# Design review: an antibody Fv against a Bacteroidota lipocalin-like protein

The starting design was a 223-residue antibody Fv set against the strands and adjoining loops of a lipocalin-like domain-containing protein from Bacteroidota. All structures and outcomes here were predicted by computation, and none came from an assay.

Target sequence, possibly one domain of the protein: MKLKHIILFATLLLLISCNLKSPGVPKEKLNYVGRWESLSMKLVITKDGSVEYERVEAGTSKSANAPLQKFEGDNFVIGALGINTTFVVSKPPHEENGIWKMTVDGEELQRTMQ

Starting design: VH: QVQLQHSGGGLEQPGGSLRISCAASGFTFSKYYFSWVRQAPGKGLQWVSTILRSGSGTHYADSVRGRFTVSRDTSKNMVYLQMNSLRVEDTALYYCVKIRGYSNFWGQGTLVTVSS VL: DIQMTQSPATLSVSPGETVTLSCRASQSIGNKLAWYRHKAGQAPMILVSGASTRASGAPARFSGSGYGTEFTLTITSLQSEDFAVYYCLQLKTFELTFGQGTKVEVK

The predicted pose of the binder on its target:
Amino acid sequence: MKLKHIILFATLLLLISCNLKSPGVPKEKLNYVGRWESLSMKLVITKDGSVEYERVEAGTSKSANAPLQKFEGDNFVIGALGINTTFVVSKPPHEENGIWKMTVDGEELQRTMQ
Amino acid sequence: QVQLQHSGGGLEQPGGSLRISCAASGFTFSKYYFSWVRQAPGKGLQWVSTILRSGSGTHYADSVRGRFTVSRDTSKNMVYLQMNSLRVEDTALYYCVKIRGYSNFWGQGTLVTVSS
Amino acid sequence: DIQMTQSPATLSVSPGETVTLSCRASQSIGNKLAWYRHKAGQAPMILVSGASTRASGAPARFSGSGYGTEFTLTITSLQSEDFAVYYCLQLKTFELTFGQGTKVEVK
């Protein structure tokens, strides 16, 4: 491998590495951390910003594991390498009768422990 | 081939206890919610309980809350319903139902009879 | 809790007829509704999920519609196995709720 190709390859690896990290969940958003479920959707958010997502709809399913990049108001963005997905949060984490809930992409989720 | 194998049904007296079970096979057990649904003689379908995928989230119909406990064991692919303080009105065919989103599958059920 | 109300309670019809069954939710459940056929001595059979999606293995004569609080199941050209009890089920919440059932019986 020629020297200029080695330098270019190393630079690309650094950019990819920077996009694979999460800044973590900020202190004011720590109520988002946890395992959240409905009959159709699972969302797992860790304090260090790992997000596991699964949704099942009539005959189809979607899943993703990606780092949390930022919050936009109550919404949050996951993604890597410039490919991002925004989760629309119409009701942020809150407690109802001892049960923590939030509404994400139209799904009412209940926080559970694994 | 998806299967939900029921066991543990039988005859009990009022005030007694019984544990019914549902053995799951043919699918990834940890991806599914489970519900117990019952049908008393001459009656419609009645939801009894739901257990979430993690096992820590449980929900009960008012008529059974405090008397019945739903649980699951992922290592054995089993769902359980512990029925305590049984009443005559708990007499029913009990179904285990696996649920994920809109998809659900029902076993053949197990009969629980409560009579003096 | 979400209450589900079915109508009519009983429907007397002849083979080959087309019938429509109704289900009403006490609050919006979006499309989180399933329809079942329940024949005596058998486990309930799912016919429709997501309010309007025919379930795998369900006969093509079954179709569902509705959104929010009002839902219907239509059965075209009734067959002998369709004389049974039909239930709607809401799947919005973990506290599942059935309607009381509609009995479809031969005239």
């Amino acid at each position: 491998m020629k020297l200029k190709h080695i330098i270019l390859f190393a630079t690309l690896l650094l950019l990819i590495s920077c996009n694979l990290k999460s800044p973590g969940v900020p202190k004011e958003k720590l109520n988002y951390v946890g395992r959240w479920e409905s009959l159709s959707m699972k969302l797992v958010i860790t304090k260090d910003g790992s997000v596991e997502y699964e949704r099942v709809e009539a005959g189809t399913s979607k899943s993703a594991n990606a780092p949390l990049q930022k919050f936009e108001g109550d919404n949050f963005v996951i993604g890597a390498l410039g490919i991002n997905t925004t989760f629309v949060v119409s009701k942020p984490p809150h407690e109802e009768n001892g049960i923590w809930k939030m509404t994400v992409d139209g799904e009412e989720l209940q926080r559970t422990m694994q | 081939q998806v299967q939900l194998q029921h066991s543990g049904g039988g005859l009990e007296q009022p005030g007694g206890s019984l544990r019914i079970s549902c053995a799951a096979s043919g699918f990834t057990f940890s991806k599914y919610y489970f519900s117990w649904v019952r049908q008393a003689p001459g009656k419609g379908l009645q939801w009894v309980s739901t257990i979430l995928r993690s096992g820590s989230g449980t929900h009960y119909a008012d008529s059974v809350r405090g008397r019945f406990t739903v649980s699951r064991d992922t290592s054995k692919n089993m769902v359980y319903l512990q029925m305590n303080s049984l009443r005559v009105e708990d007499t029913a065919l009990y179904y285990c139902v696996k649920i994920r989103g809109y998809s659900n599958f029902w076993g053949q059920g197990t009969l629980v009879t409560v009579s003096s | 809790d979400i209450q589900m109300t079915q109508s009519p309670a009983t429907l007397s019809v002849s083979p080959g007829e087309t019938v429509t069954l109704s289900c009403r939710a006490s609050q919006s459940i979006g499309n989180k509704l399933a329809w079942y056929r329940h024949k005596a001595g058998q486990a309930p059979m799912i016919l429709v999920s997501g309010a309007s999606t025919r379930a795998s293995g369900a006969p093509a004569r079954f179709s569902g519609s509705g959104y929010g609080t009002e839902f219907t199941l239509t059965i075209t050209s009734l067959q002998s196995e369709d004389f049974a009890v039909y239930y709607c089920l809401q799947l919005k919440t973990f506290e599942l709720t059935f309607g009381q059932g509609t009995k479809v019986e031969v005239k």

Binder residues are marked HC (heavy chain) or LC (light chain), and unmarked residues belong to the target. Numbering is sequential along each chain.

The binder gathered around target loop residues S38, L39 and S40. HC Y33, LC L91 and LC F94 lay against L39, and HC G101 made a backbone-to-backbone hydrogen bond with it. HC K31, HC R53 and HC R100 formed salt bridges with E54, while LC K32 paired with E107 and HC H59 hydrogen-bonded to Q110.

## Trial 1: LC F to L at position 94

LC F94 had rested against E37, S38, L39 and Q110. With leucine there, the design scored below the start. Leucine kept only L39 and Q110, while HC L52 and HC Y102 lost packing elsewhere. The cost may have come from this wider resettling as much as from the smaller side chain.

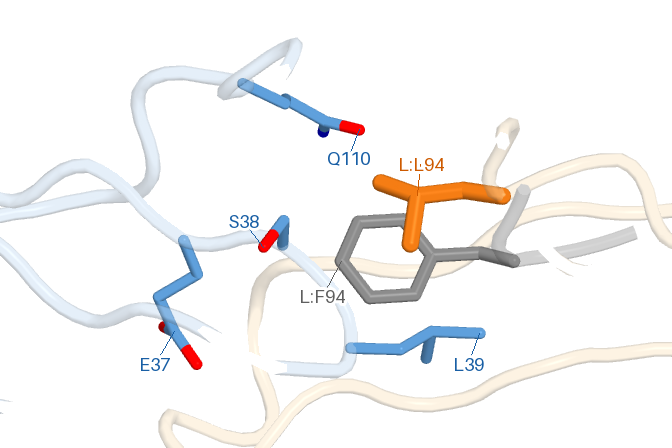
LC F to L at position 94, with the old side chain gray, the new one orange, and target E37, S38, L39 and Q110 blue. Each close-up shows one of several predicted models, with close polar atoms joined by dashes; the text counts only contacts that most of the models share.

## Trial 2: HC Y to I at position 33, HC R to W at position 53

HC Y33 had covered E37 through L39, hydrogen-bonding to E37 and the S38 backbone. HC R53 had paired with E54 but sat near the positive R35 and K42. Predicted affinity was essentially unchanged, and the start remained the running best. Isoleucine touched only L39, and tryptophan lay against E37, S40 and M41. Relief of charge repulsion may have offset the lost polar contacts.

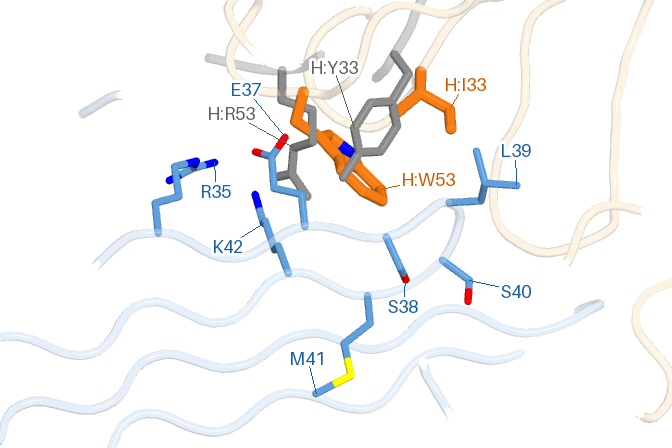
HC Y to I at position 33 and HC R to W at position 53, with target R35 and E37 through K42.

## Trial 3: HC S to D at position 103, LC F to P at position 94

HC S103 had made no lasting target contact, whereas LC F94 had touched E37 through L39 and Q110. The pair scored above the start and became the running best. Aspartate also found no steady partner, and proline only grazed L39, but HC R53 and HC S54 gained backbone hydrogen bonds to E37. The loops may have settled more favorably, though neither mutation could be credited alone.

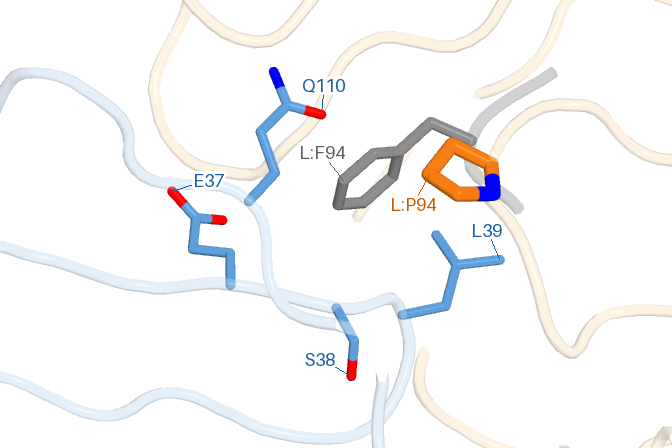
LC F to P at position 94, with target E37, S38, L39 and Q110.

## Trial 4: HC S to D at position 54

HC S54 had hydrogen-bonded to the M113 backbone and, through its own backbone, to E37. Aspartate lowered predicted affinity. It kept both bonds and added contacts with T112 and Q114, so the contacts did not explain the loss. Placing a carboxylate near the acidic E37 was one possible cost.

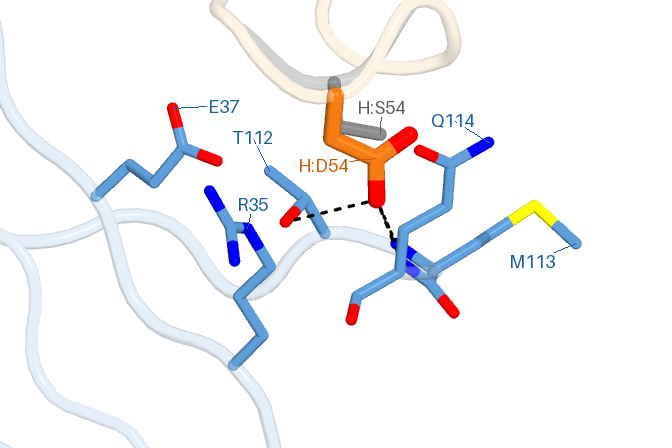
HC S to D at position 54, with target R35, E37 and T112 through Q114.

## Trial 5: HC I to P at position 99, HC G to R at position 101

HC I99 had brushed L39, and HC G101 had bonded to its backbone. This variant scored far below the running best. The binder shifted, leaving proline without a stable contact and arginine against A58, while HC Y33 lost its hold on S38. Adding proline and removing glycine both restrict a backbone, so either could have distorted the loop.

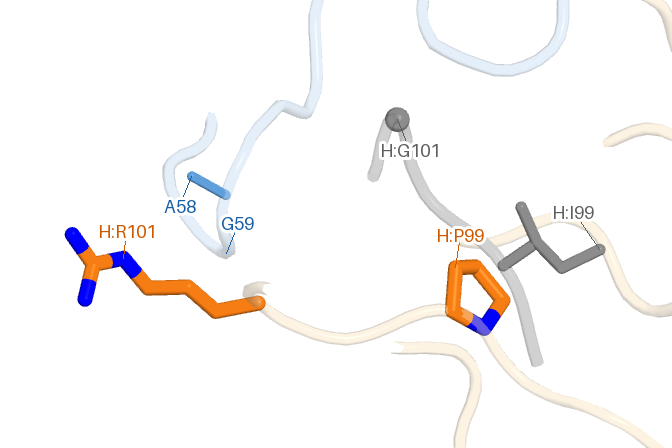
HC I to P at position 99 and HC G to R at position 101 near target A58 and G59, with the old binder laid onto the new pose.

## Trial 6: HC R to E at position 100

HC R100 had formed a salt bridge with E54 and leaned on V56. Reversing its charge left predicted affinity far lower. Glutamate held neither contact, which suggested that this site favored a long, positive side chain able to reach E54 while lying along V56.

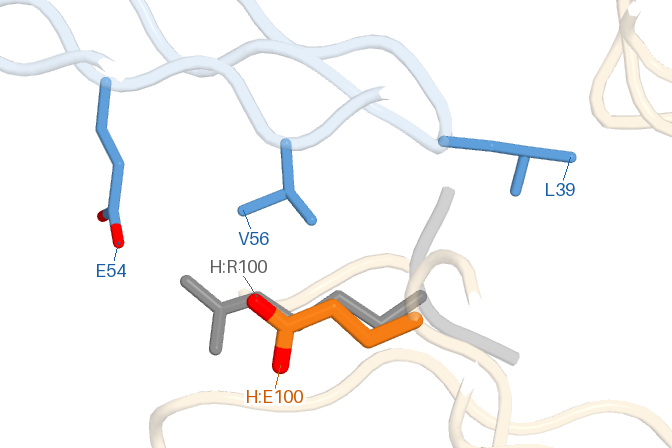
HC R to E at position 100, with target L39, E54 and V56.

## Trial 7: LC L to F at position 91, LC K to R at position 92

In the running best, LC L91 only skimmed L39, and LC K92 had no steady partner. The double mutant scored below that design. Phenylalanine engaged L39 no better, while arginine gained a salt bridge with E108. These contacts left the decline unexplained, although the bulkier ring may have fitted poorly.

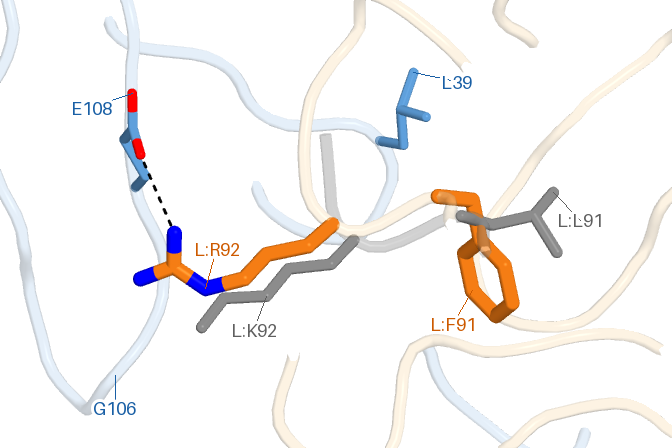
LC L to F at position 91 and LC K to R at position 92, with target L39, G106 and E108.

## Trial 8: HC Y to H at position 33

HC Y33 had lain against S38 and L39 and bonded to the S38 backbone. Predicted affinity was higher with histidine, and the mutation was carried forward. Histidine stayed against L39 and hydrogen-bonded to the backbones of both residues. The compact polar ring probably matched this loop better, even though HC R53 and HC S54 lost hydrogen bonds.

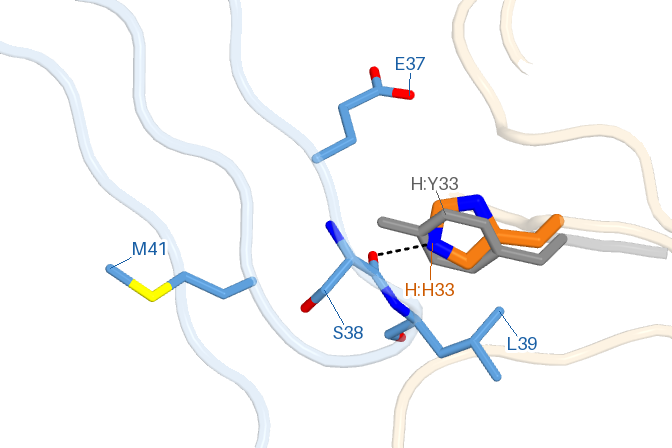
HC Y to H at position 33, with target E37, S38, L39 and M41.

## Trial 9: HC H to Q at position 59, HC G to Q at position 101, HC Y to F at position 102

HC H59 had bonded to Q110 and HC G101 to the L39 backbone, while HC Y102 had covered E57 and A58. Together the mutations scored below the running best. HC Q59 and HC F102 preserved their predecessors' contacts, but HC Q101 traded the backbone bond for contact with S40. That trade was the likeliest cause, though it was not tested alone.

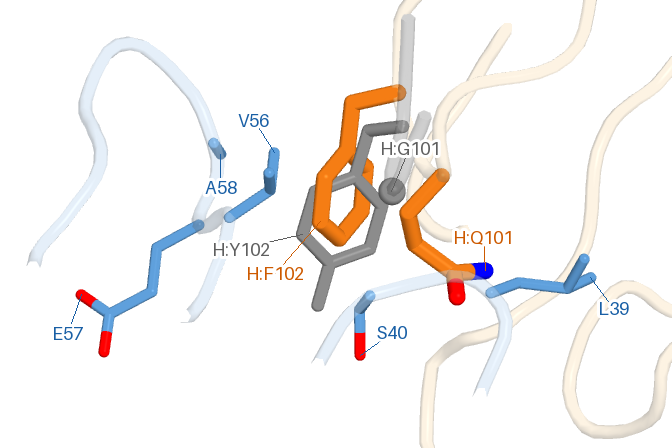
HC G to Q at position 101 and HC Y to F at position 102, with target L39, S40 and V56 through A58.

## Trial 10: HC G to E at position 57

HC G57 had made only glancing contact with Q110 and T112. Predicted affinity was lower with glutamate. The new side chain reached Q110 but came close to E37, and HC L52 and HC H59 both lost their Q110 contacts. Charge repulsion and the disturbed neighbors plausibly shared the blame.

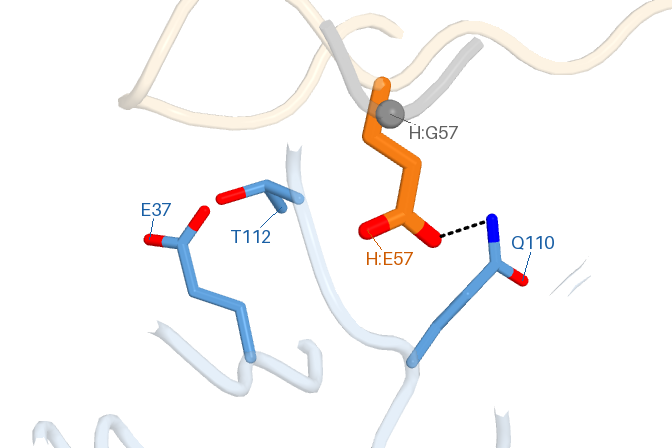
HC G to E at position 57, with target E37, Q110 and T112.

## Trial 11: HC H to T at position 59, LC L to F at position 91

HC H59 had supplied a hydrogen bond to Q110, and LC L91 had lightly touched L39. The result scored below the running best. Threonine, probably too short, lost Q110, and phenylalanine again only grazed L39. Either could have been responsible, since LC F91 had also been part of trial 7.

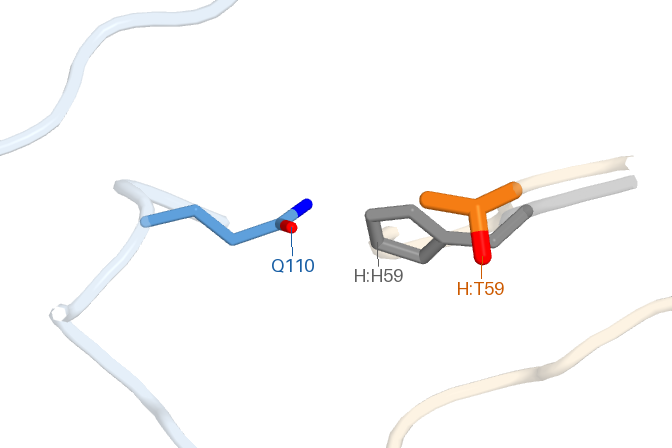
HC H to T at position 59, with target Q110.

## Trial 12: HC T to E at position 50, HC R to Y at position 100

HC T50 had sat at the edge of L39, and HC R100 had held E54 and V56. Predicted affinity was far lower. The binder could not be placed reliably, so its new contacts were unknown. A penalty for losing the arginine would agree with trial 6, but a charge near the hydrophobic L39 may also have hurt.

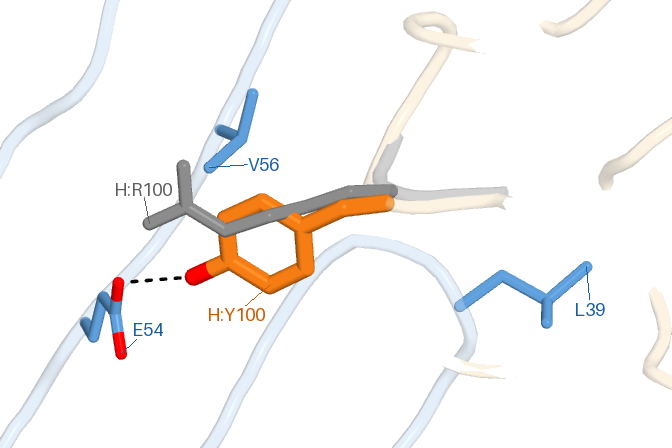
HC R to Y at position 100, with target L39, E54 and V56.

## Trial 13: HC H to Y at position 33, HC L to D at position 52, LC L to T at position 91

HC H33 had bonded to the S38 and L39 backbones, HC L52 had rested on E37 and Q110, and LC L91 had brushed L39. The combination scored far below the running best. Tyrosine lost the L39 backbone bond, aspartate merely skimmed T112, and threonine remained marginal. HC R53 also switched from E54 to E37. Undoing trial 8 probably contributed, as may replacing a hydrophobic contact on E37 with an acid.

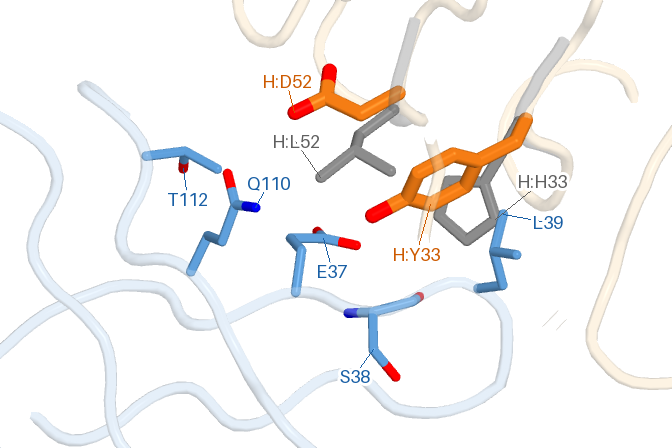
HC H to Y at position 33 and HC L to D at position 52, with target E37 through L39, Q110 and T112.

## Trial 14: HC G to L at position 57

HC G57 had scarcely reached Q110 and T112. Leucine scored about level with the running best and was not kept. It lay against both residues, but HC L52 moved from Q110 to S38, so the packing was perhaps redistributed more than improved.

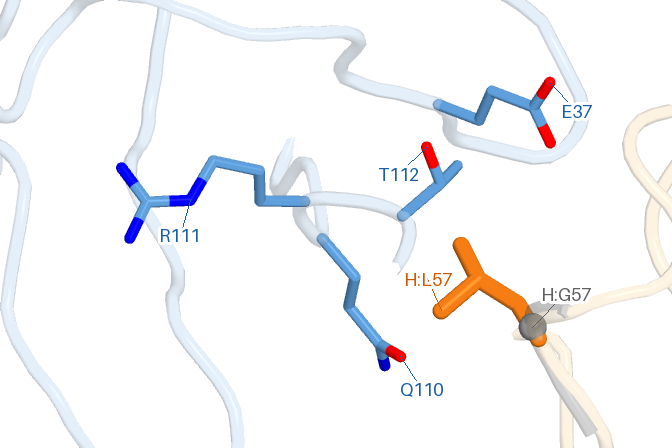
HC G to L at position 57, with target E37 and Q110 through T112.

## Trial 15: HC R to Q at position 53, HC Y to T at position 102, LC G to D at position 30

HC R53 had bridged to E54 while close to R35 and K42. HC Y102 had covered E57 and A58, and LC G30 had no regular contact. This design scored above the running best and replaced it. Glutamine bonded through its backbone to E37, as did HC S54, and LC K92 reached the G106 backbone. Threonine made no steady contact, and aspartate sat near the like-charged E107. Removing the repulsion at HC position 53 was a plausible source of the gain, but no variant isolated it.

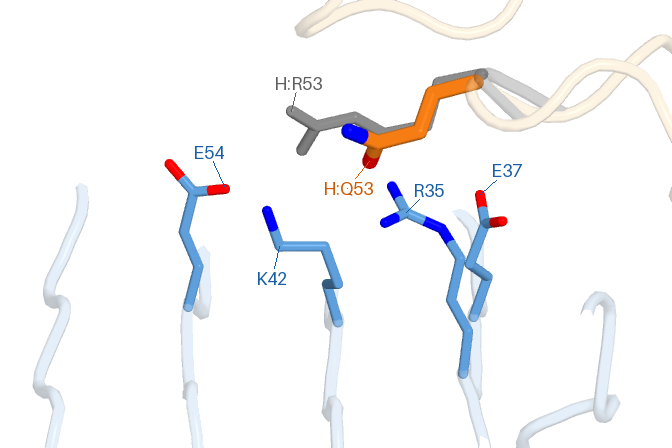
HC R to Q at position 53, with target R35, E37, K42 and E54.

## The final design and what the predictions favored

The best design overall came from trial 15 and scored far above the start, with a confidently predicted interface. It carried HC H33, HC Q53, HC T102, HC D103, LC D30 and LC P94.

Final design: VH: QVQLQHSGGGLEQPGGSLRISCAASGFTFSKYHFSWVRQAPGKGLQWVSTILQSGSGTHYADSVRGRFTVSRDTSKNMVYLQMNSLRVEDTALYYCVKIRGTDNFWGQGTLVTVSS VL: DIQMTQSPATLSVSPGETVTLSCRASQSIDNKLAWYRHKAGQAPMILVSGASTRASGAPARFSGSGYGTEFTLTITSLQSEDFAVYYCLQLKTPELTFGQGTKVEVK

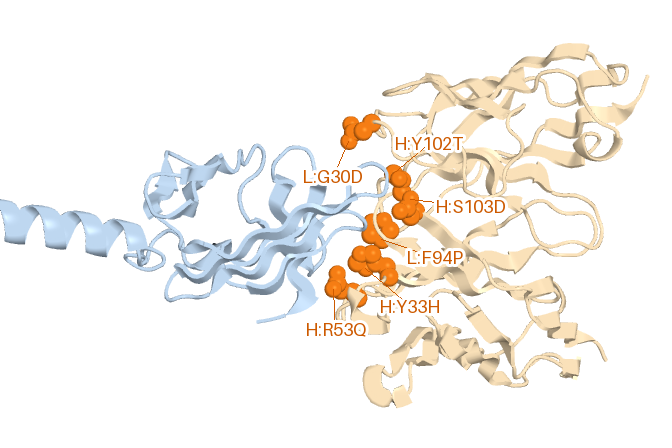
The whole final complex, with the target pale blue, the binder pale orange, and side chains that differ from the start as orange spheres.

The predictions favored a binder that gripped the backbone around L39, using a compact polar histidine at HC position 33 and, on less direct evidence, glycine at HC position 101. They also favored arginine at HC position 100, facing E54 and V56. HC K31 and LC K32 supplied further salt bridges to E54 and E107, though neither was varied.

Evidence from combined mutations leaned toward hydrophobic leucine at HC position 52, a neutral residue at HC position 53, and a side chain at HC position 59 able to hydrogen-bond to Q110. The changes to avoid were acids near E37, at HC positions 54 and 57 and probably 52, the loss of HC R100, and possibly phenylalanine at LC position 91.